Reshaping a minibinder for a PIN domain protein

The target is a PIN domain-containing protein from the Terrabacteria group.

Target sequence: MNEMDVRLKEVCVDACLVVKLVINEPDSALADALFAWWQEQGVQLIAPVFCPVEIDSVIRRRTVITTPEERLTPEQAEIAFEAVQAIPLKTISVPGQRRRGWELAKELKLPVVYDSHYLALAELRNCDFWTSDARLYNNVKGRLPYVHLLSEFASELMR

Starting minibinder: MIMRKIKNYVDVDEVKEIVKEEYEDEDVIKGYLSLLEKVKEVAKEEGKPIRKLLIYVDKLENGSVAGKAFLKFDDSLIMFFYNPRTKKVRVLRK

Predicted complex (target, then binder):
């Protein structure tokens, strides 16, 4: 393969990971560092076409959660909503993704298909998938080697 | 909506003293001032009217500091991320 013809390396990211860029959470400093590393490497961020709606739902839910110290003000939510749109996230759908997402949900015994669409996209694009969802990660580790948990990056930073 | 604008450019040292009066954690203060300094630098380079500026710096439960800033113009938004390890600010713009 001629390396000069290679365009952008891709990485698939889920909504919970993207949210950490626009809302401070316990692991936001780690997420910020991971995205900074991808930016330095010229990596293209990809996600399923519904990812922005999931992000919007997370932000909206943070305005009404029961834990007052974690609750966003309307101003914070508005700027988070706008900031997400400035992140260079490419939302795409590829041939076979719907079928593969369905099959993956059955194979992994997932009760819904949103996560399996991320998994399918990453598999079909032959790229890594990064998440901060430890339950999803533990469900698939050892079976889907392209899936990574945000906390894995902490080992890289501690060196 | 609330529009935060740097109406009167304040010397960094004056802002530093104001922030110290508002916050007691030195790591949080450092993060805030580092973000503000970088925002001022970038805003000067852009030379456009600022519509909104938000700066967030928090000490997280694990003891680390997370810091972000959002600088909004009419046609764009620039994000800033504070790295507590290097004490540097990364800029993300479209």
């Amino acid at each position: 393969m001629n390396e000069m013809d290679v365009r952008l390396k891709e990485v698939c990211v889920d909504a919970c990971l993207v949210v950490k860029l626009v809302i401070n959470e316990p692991d936001s400093a780690l997420a910020d560092a991971l995205f900074a590393w991808w930016q330095e490497q010229g990596v293209q961020l990809i996600a399923p076409v519904f990812c922005p709606v999931e992000i919007d739902s997370v932000i909206r839910r943070r305005t009404v959660i029961t834990t007052p110290e974690e609750r966003l003000t309307p101003e914070q939510a508005e700027i988070a909503f706008e900031a997400v749109q400035a992140i260079p996230l490419k939302t795409i759908s590829v041939p076979g993704q719907r079928r593969r997402g369905w099959e993956l949900a059955k194979e992994l015994k997932l009760p819904v298909v949103y996560d399996s669409h991320y998994l399918a996209l990453a598999e079909l694009r032959n790229c890594d998938f990064w998440t901060s969802d430890a339950r999803l990660y533990n469900n698939v580790k050892g079976r889907l080697p392209y899936v990574h948990l945000l906390s894995e990056f902490a080992s890289e930073l501690m060196r | 909506m609330i529009m935060r604008k740097i109406k009167n450019y304040v010397d960094v040292d004056e802002v530093k003293e104001i922030v110290k009066e508002e916050y007691e954690d030195e790591d949080v203060i450092k993060g805030y001032l580092s973000l503000l300094e970088k925002v001022k630098e970038v805003a000067k380079e852009e030379g456009k009217p600022i519509r909104k500026l938000l700066i967030y710096v928090d000490k997280l439960e694990n003891g680390s500091v997370a810091g972000k800033a959002f600088l909004k113009f009419d046609d764009s938004l620039i994000m800033f991320f504070y790295n507590p390890r290097t004490k540097k600010v990364r800029v993300l713009r479209k």

Every structure here is computed, and every effect on binding is a prediction rather than a measurement.

The first step swaps R4K and F70K into the binder, and it would seem to leave predicted affinity far lower. The variant finds no dependable placement. R4 is a loop residue with no lasting target contact, while F70, on the binder's second strand, rests against the target's V22, I79 and A83. Putting a charge on that greasy patch is the likelier problem. The starting design remains the current lead.

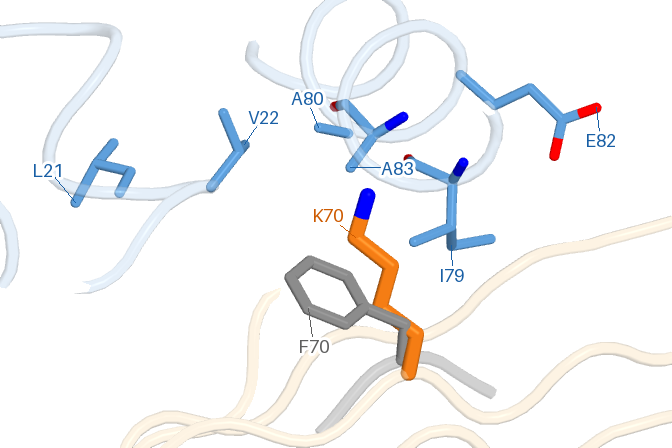
F70K overlaid on the earlier pose near the target's V22, I79 and A83, with the old side chain gray, the new one orange and target residues blue. Here and below, any dashes link polar atoms that lie close in one sampled model; only those that persist from model to model count as bonds in the text.

For the binder carrying R4Q and K68L, the computed association is strongly disfavored, and the docking becomes uncertain. K68, also on the second strand, hydrogen bonds to the backbone of the target's K20 and L21, lies along L21 through N24, and forms a salt bridge with D32. Leucine offers carbon for packing but no charged tip, which probably explains the loss. Neither swap is kept.

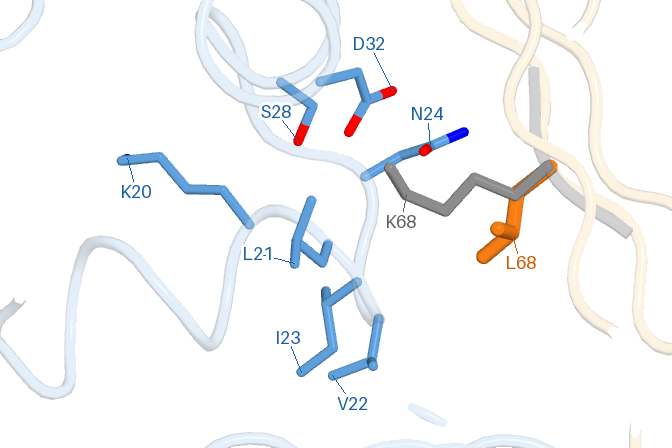
K68L overlaid on the earlier pose, with the target's K20 through N24 and D32.

The Y56F and K94Q change seems to help predicted binding. On the first strand, F56 keeps the tyrosine's packing against the target's Q76 and I79 and adds a backbone hydrogen bond with N24. At the binder's tail, K94 only grazes the target's Q85 and A86, whereas Q94 settles against A86. The binder's M3 also reaches the target's E75. The fit looks snugger, though either swap could be responsible. This becomes the current lead.

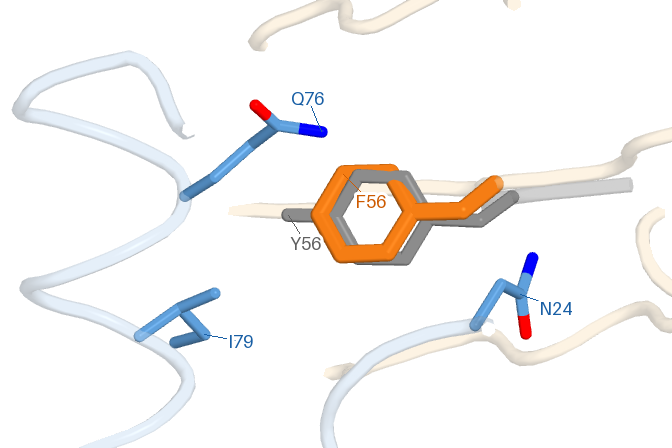
Y56F beside the target's N24, Q76 and I79.

Grafting F70K and F81W onto the current lead greatly loosens its modelled grip, leaving no reliable pose. Lysine again replaces the ring that covers the target's V22, I79 and A83. Tryptophan may also crowd the spot where F81, on the third strand, meets the target's L21 and D32. Still, F70K has now fared badly with different partners, which points to a need for a nonpolar side chain there.

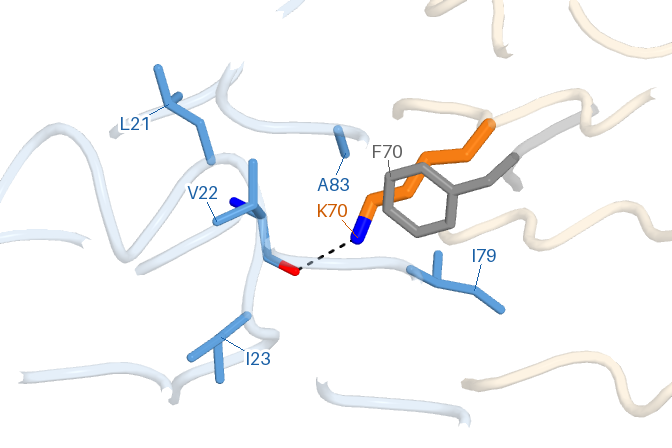
F70K with the target's L21, V22, I23, I79 and A83.

It would seem that D58T and K68I leave predicted affinity much lower, with no trustworthy placement. In the lead, the binder's D58 hydrogen bonds to the target's N24, and K68 bonds to the K20 backbone while lying along L21 through N24. Threonine may be too short to stand in for the aspartate, and isoleucine's side chain cannot hydrogen bond at all. The lead stays.

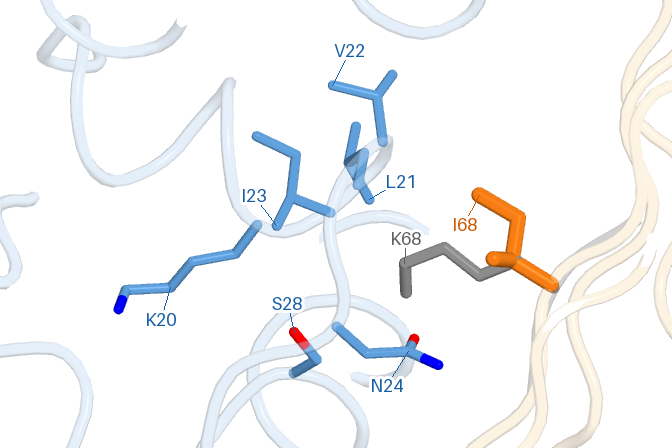
K68I overlaid on the earlier pose, with the target's K20 through N24 and S28.

With F81R and R85I, the modelled association is disfavored relative to the current lead. R81 keeps the phenylalanine's contacts with the target's L21 and D32 and adds a salt bridge to D32. In the nearby binder loop, R85 brushes the target's L157 and M158, while I85 makes no lasting contact. The binder's K68 trades packing on the target's N24 for a hydrogen bond. These contacts don't readily explain the decline, and both swaps are dropped.

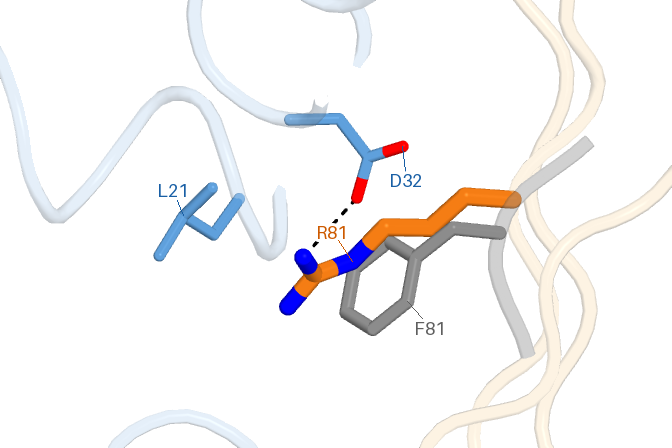
F81R beside the target's L21 and D32.

The F81Y and N83S change seems to help a great deal in the prediction, and the binder shifts on the target. Y81 leaves the phenylalanine's place by the target's L21 and D32 to pack along the helix at F35, A36 and Q39. Farther along the third strand, S83 hydrogen bonds to the target's E40, where N83 has no regular partner.

The shift also brings the binder's K52 against the target's E75 and its L60 against A29. The binder's M3 lets go of E75, and F56 gives up its Q76 contact and backbone bond to pack on the target's N24. The gain may come from this whole new seating more than from any one contact. This is now the current lead.

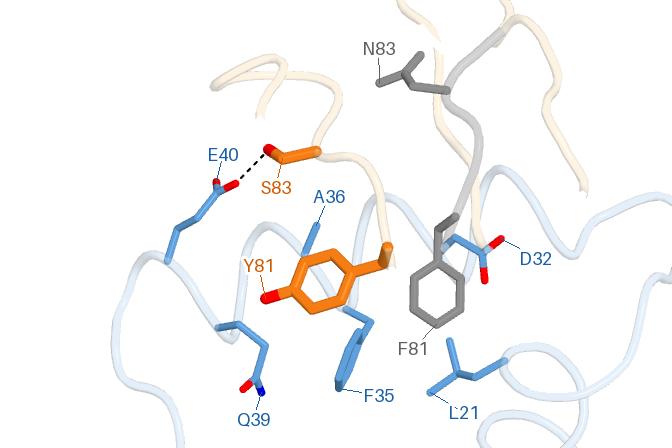
F81Y and N83S with the target's L21, D32, F35, A36, Q39 and E40.

Adding L77K and R85S sharply weakens the predicted grip, and no convincing pose emerges. L77, on the third strand, sits against the target's I79, E82 and A83, and R85 now forms a salt bridge with the target's E40. Lysine brings charge to a largely nonpolar spot, and serine cannot keep the bridge. Either could account for the loss, and neither is kept.

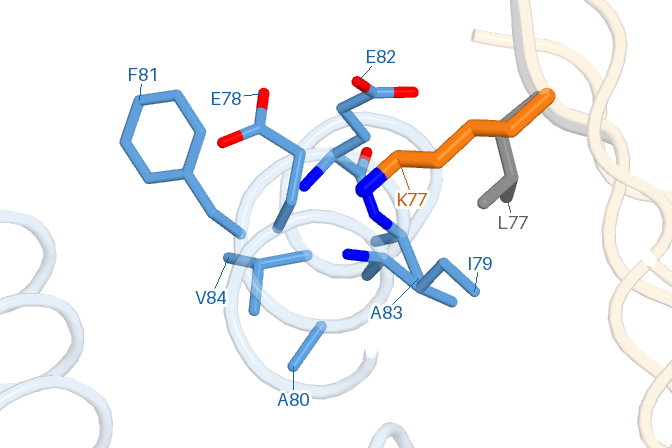
L77K overlaid on the earlier pose, with the target's E78 through V84.

It would seem that K52A and Y81F leave predicted affinity about where it was. A52 loses the lysine's salt bridge with the target's E75 and only skims E75 and I79. F81 keeps the target's F35 but turns from A36 and Q39 toward L21 and D32. Meanwhile, the binder's M79 picks up the target's A83 and A86, and its N62 reaches M158. New packing may offset the losses, but neither the bridge nor the tyrosine hydroxyl looks essential. The lead is unchanged.

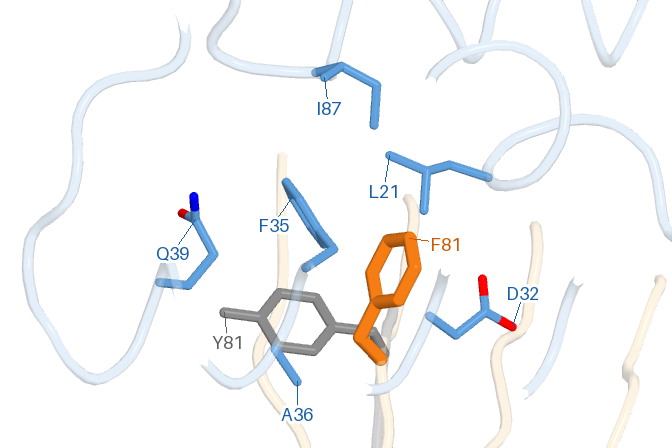
Y81F among the target's L21, D32, F35, A36, Q39 and I87.

The binder carrying A66V and L92I is predicted to associate less favorably than the lead. V66, on the second strand, extends the alanine's contact with the target's A29 to D32 and A33. I92, on the fourth, keeps the target's F35 and adds Q39 and P88. Yet the binder's K68 loses its bond to the target's I23 backbone, F70 loses I79, and L60 trades L30 for A33. The branched side chains may nudge better contacts out of place, and both are dropped.

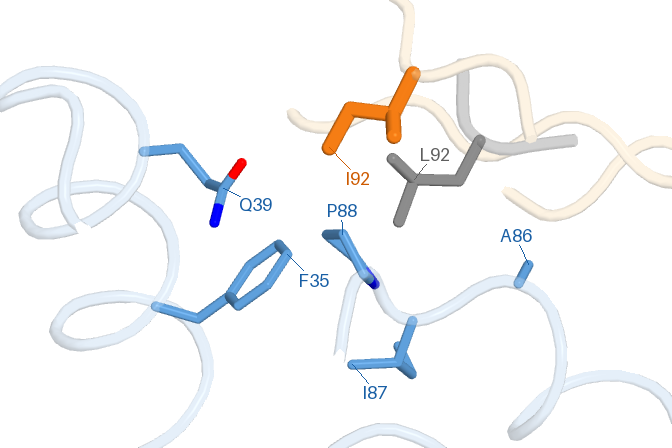
L92I near the target's F35, Q39 and P88.

The L77K and P84M change seems to hurt predicted binding badly, leaving the placement unresolved. Lysine again replaces the leucine facing the target's I79, E82 and A83. The binder's P84 rests on the target's A33, and methionine there may relax the loop. The repeated loss with L77K suggests that the nearby target glutamate is not enough to make a positive charge welcome.

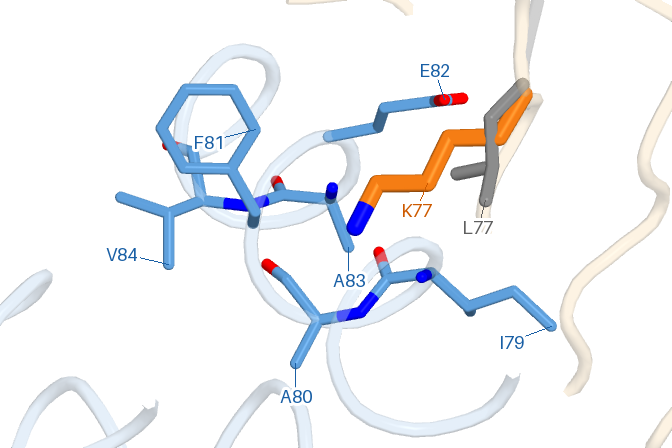
L77K overlaid on the earlier pose, with the target's I79 through V84.

Grafting N62A and F70I onto the lead leaves its computed grip essentially unchanged. In a binder loop, A62 keeps the asparagine's contact with the target's L157 and adds M158. I70 holds the target's I79 but loses V22 and A83, which the binder's K68 and M79 respectively pick up. Set beside the lysine variants, this suggests that position 70 needs to be hydrophobic but not necessarily aromatic. The lead stays.

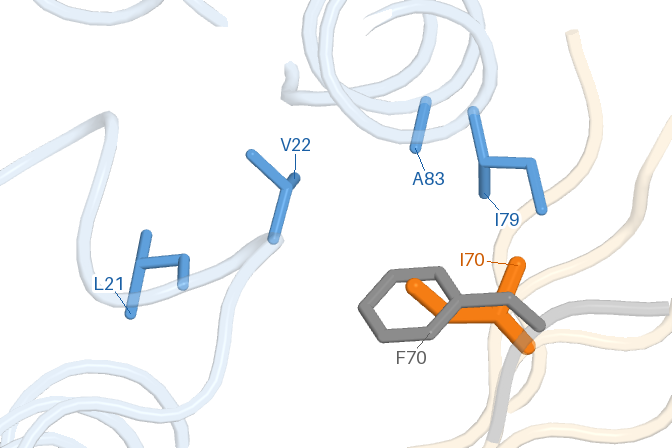
F70I with the target's L21, V22, I79 and A83.

It would seem that F56S and N62Y leave modelled affinity far lower. S56 replaces the ring's packing on the target's N24 with a hydrogen bond, and Y62 touches the target's M158 instead of L157. The binder's K68 loses its bonds to the target's L21 and I23 backbone, and its K72 stops packing on E82. A missing ring or a bulkier loop could each unsettle the interface. Both swaps are discarded.

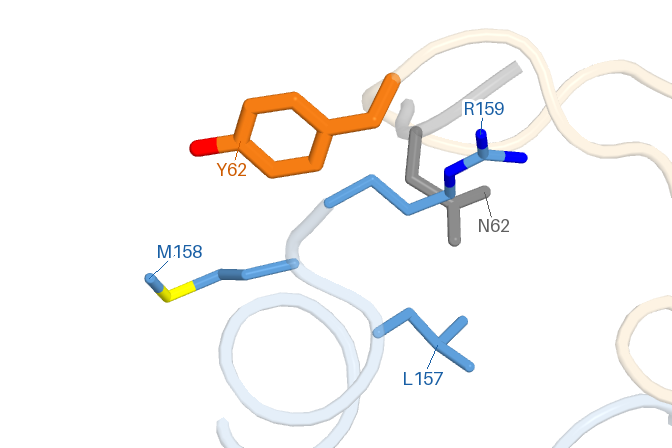
N62Y beside the target's L157, M158 and R159.

For the binder carrying F56Y and S83A, the predicted association is on par with the current lead. Y56 packs on the target's N24 as phenylalanine does. A83 on the binder loses the serine's hydrogen bond and sits just within reach of the target's A36 and E40. Either ring apparently serves at 56, and small size may matter more at 83 than the hydroxyl. The lead holds.

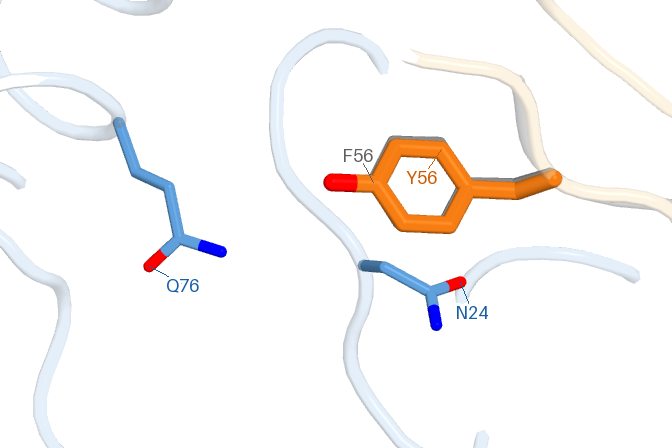
F56Y with the target's N24 and Q76.

The K68M and Q94E change seems to hurt severely in the prediction, with no credible docking. Methionine has much of lysine's reach, but cannot replace its bonds to the target's K20, L21 and I23 backbone or its salt bridge with D32. Glutamate adds charge where the binder's Q94 hydrogen bonds to the target's Q85. It may contribute, but every variant lacking K68 has fared this way.

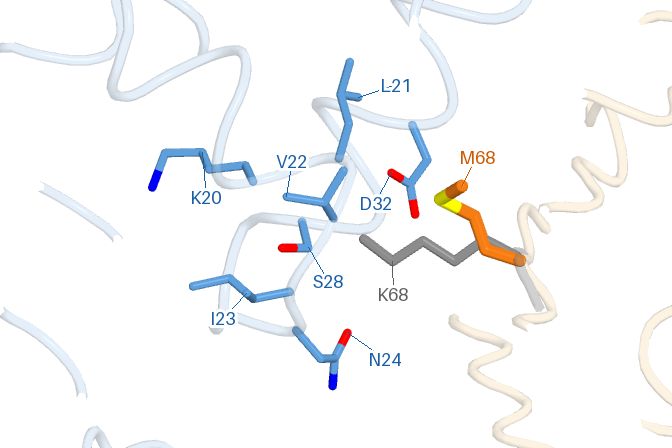
K68M overlaid on the earlier pose, with the target's K20 through N24 and D32.

The best design overall carries Y56F, F81Y, N83S and K94Q. It is predicted to bind far better than the start, with a confidently modelled interface.

Final sequence: MIMRKIKNYVDVDEVKEIVKEEYEDEDVIKGYLSLLEKVKEVAKEEGKPIRKLLIFVDKLENGSVAGKAFLKFDDSLIMFYYSPRTKKVRVLRQ

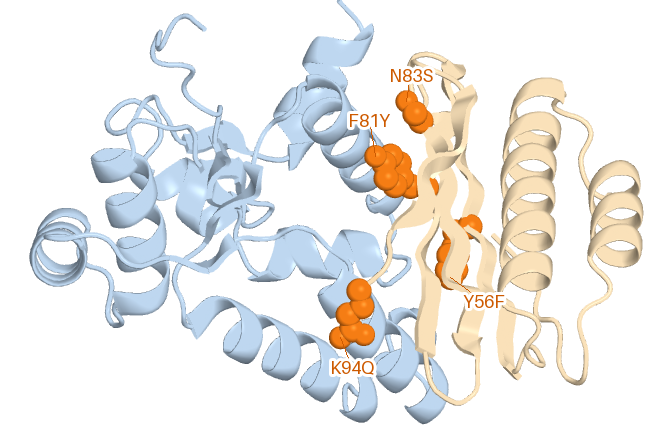
The final complex, with the target pale blue, the binder pale orange and the changed side chains as orange spheres.

Since the swaps all came in pairs, what this target wants is an inference. Above all, the predictions favor a lysine at binder position 68, reaching the target's D32 and the backbone around L21. They also favor hydrophobic side chains at 70 and 77, over the target's I79 and A83. Phenylalanine or tyrosine suits 56, against the target's N24, and 81, against its F35. A small residue suits 83 near the target's E40, and arginine at 85 and glutamine at 94 are worth keeping for their polar contacts.

The predictions argue against nonpolar replacements at 68 and lysine at 70 or 77. More tentatively, they disfavor tryptophan or arginine at 81, serine at 56 paired with tyrosine at 62, and valine at 66 paired with isoleucine at 92. Extra contacts at a swapped position are no guarantee of better predicted binding, so check what the rest of the interface gives up.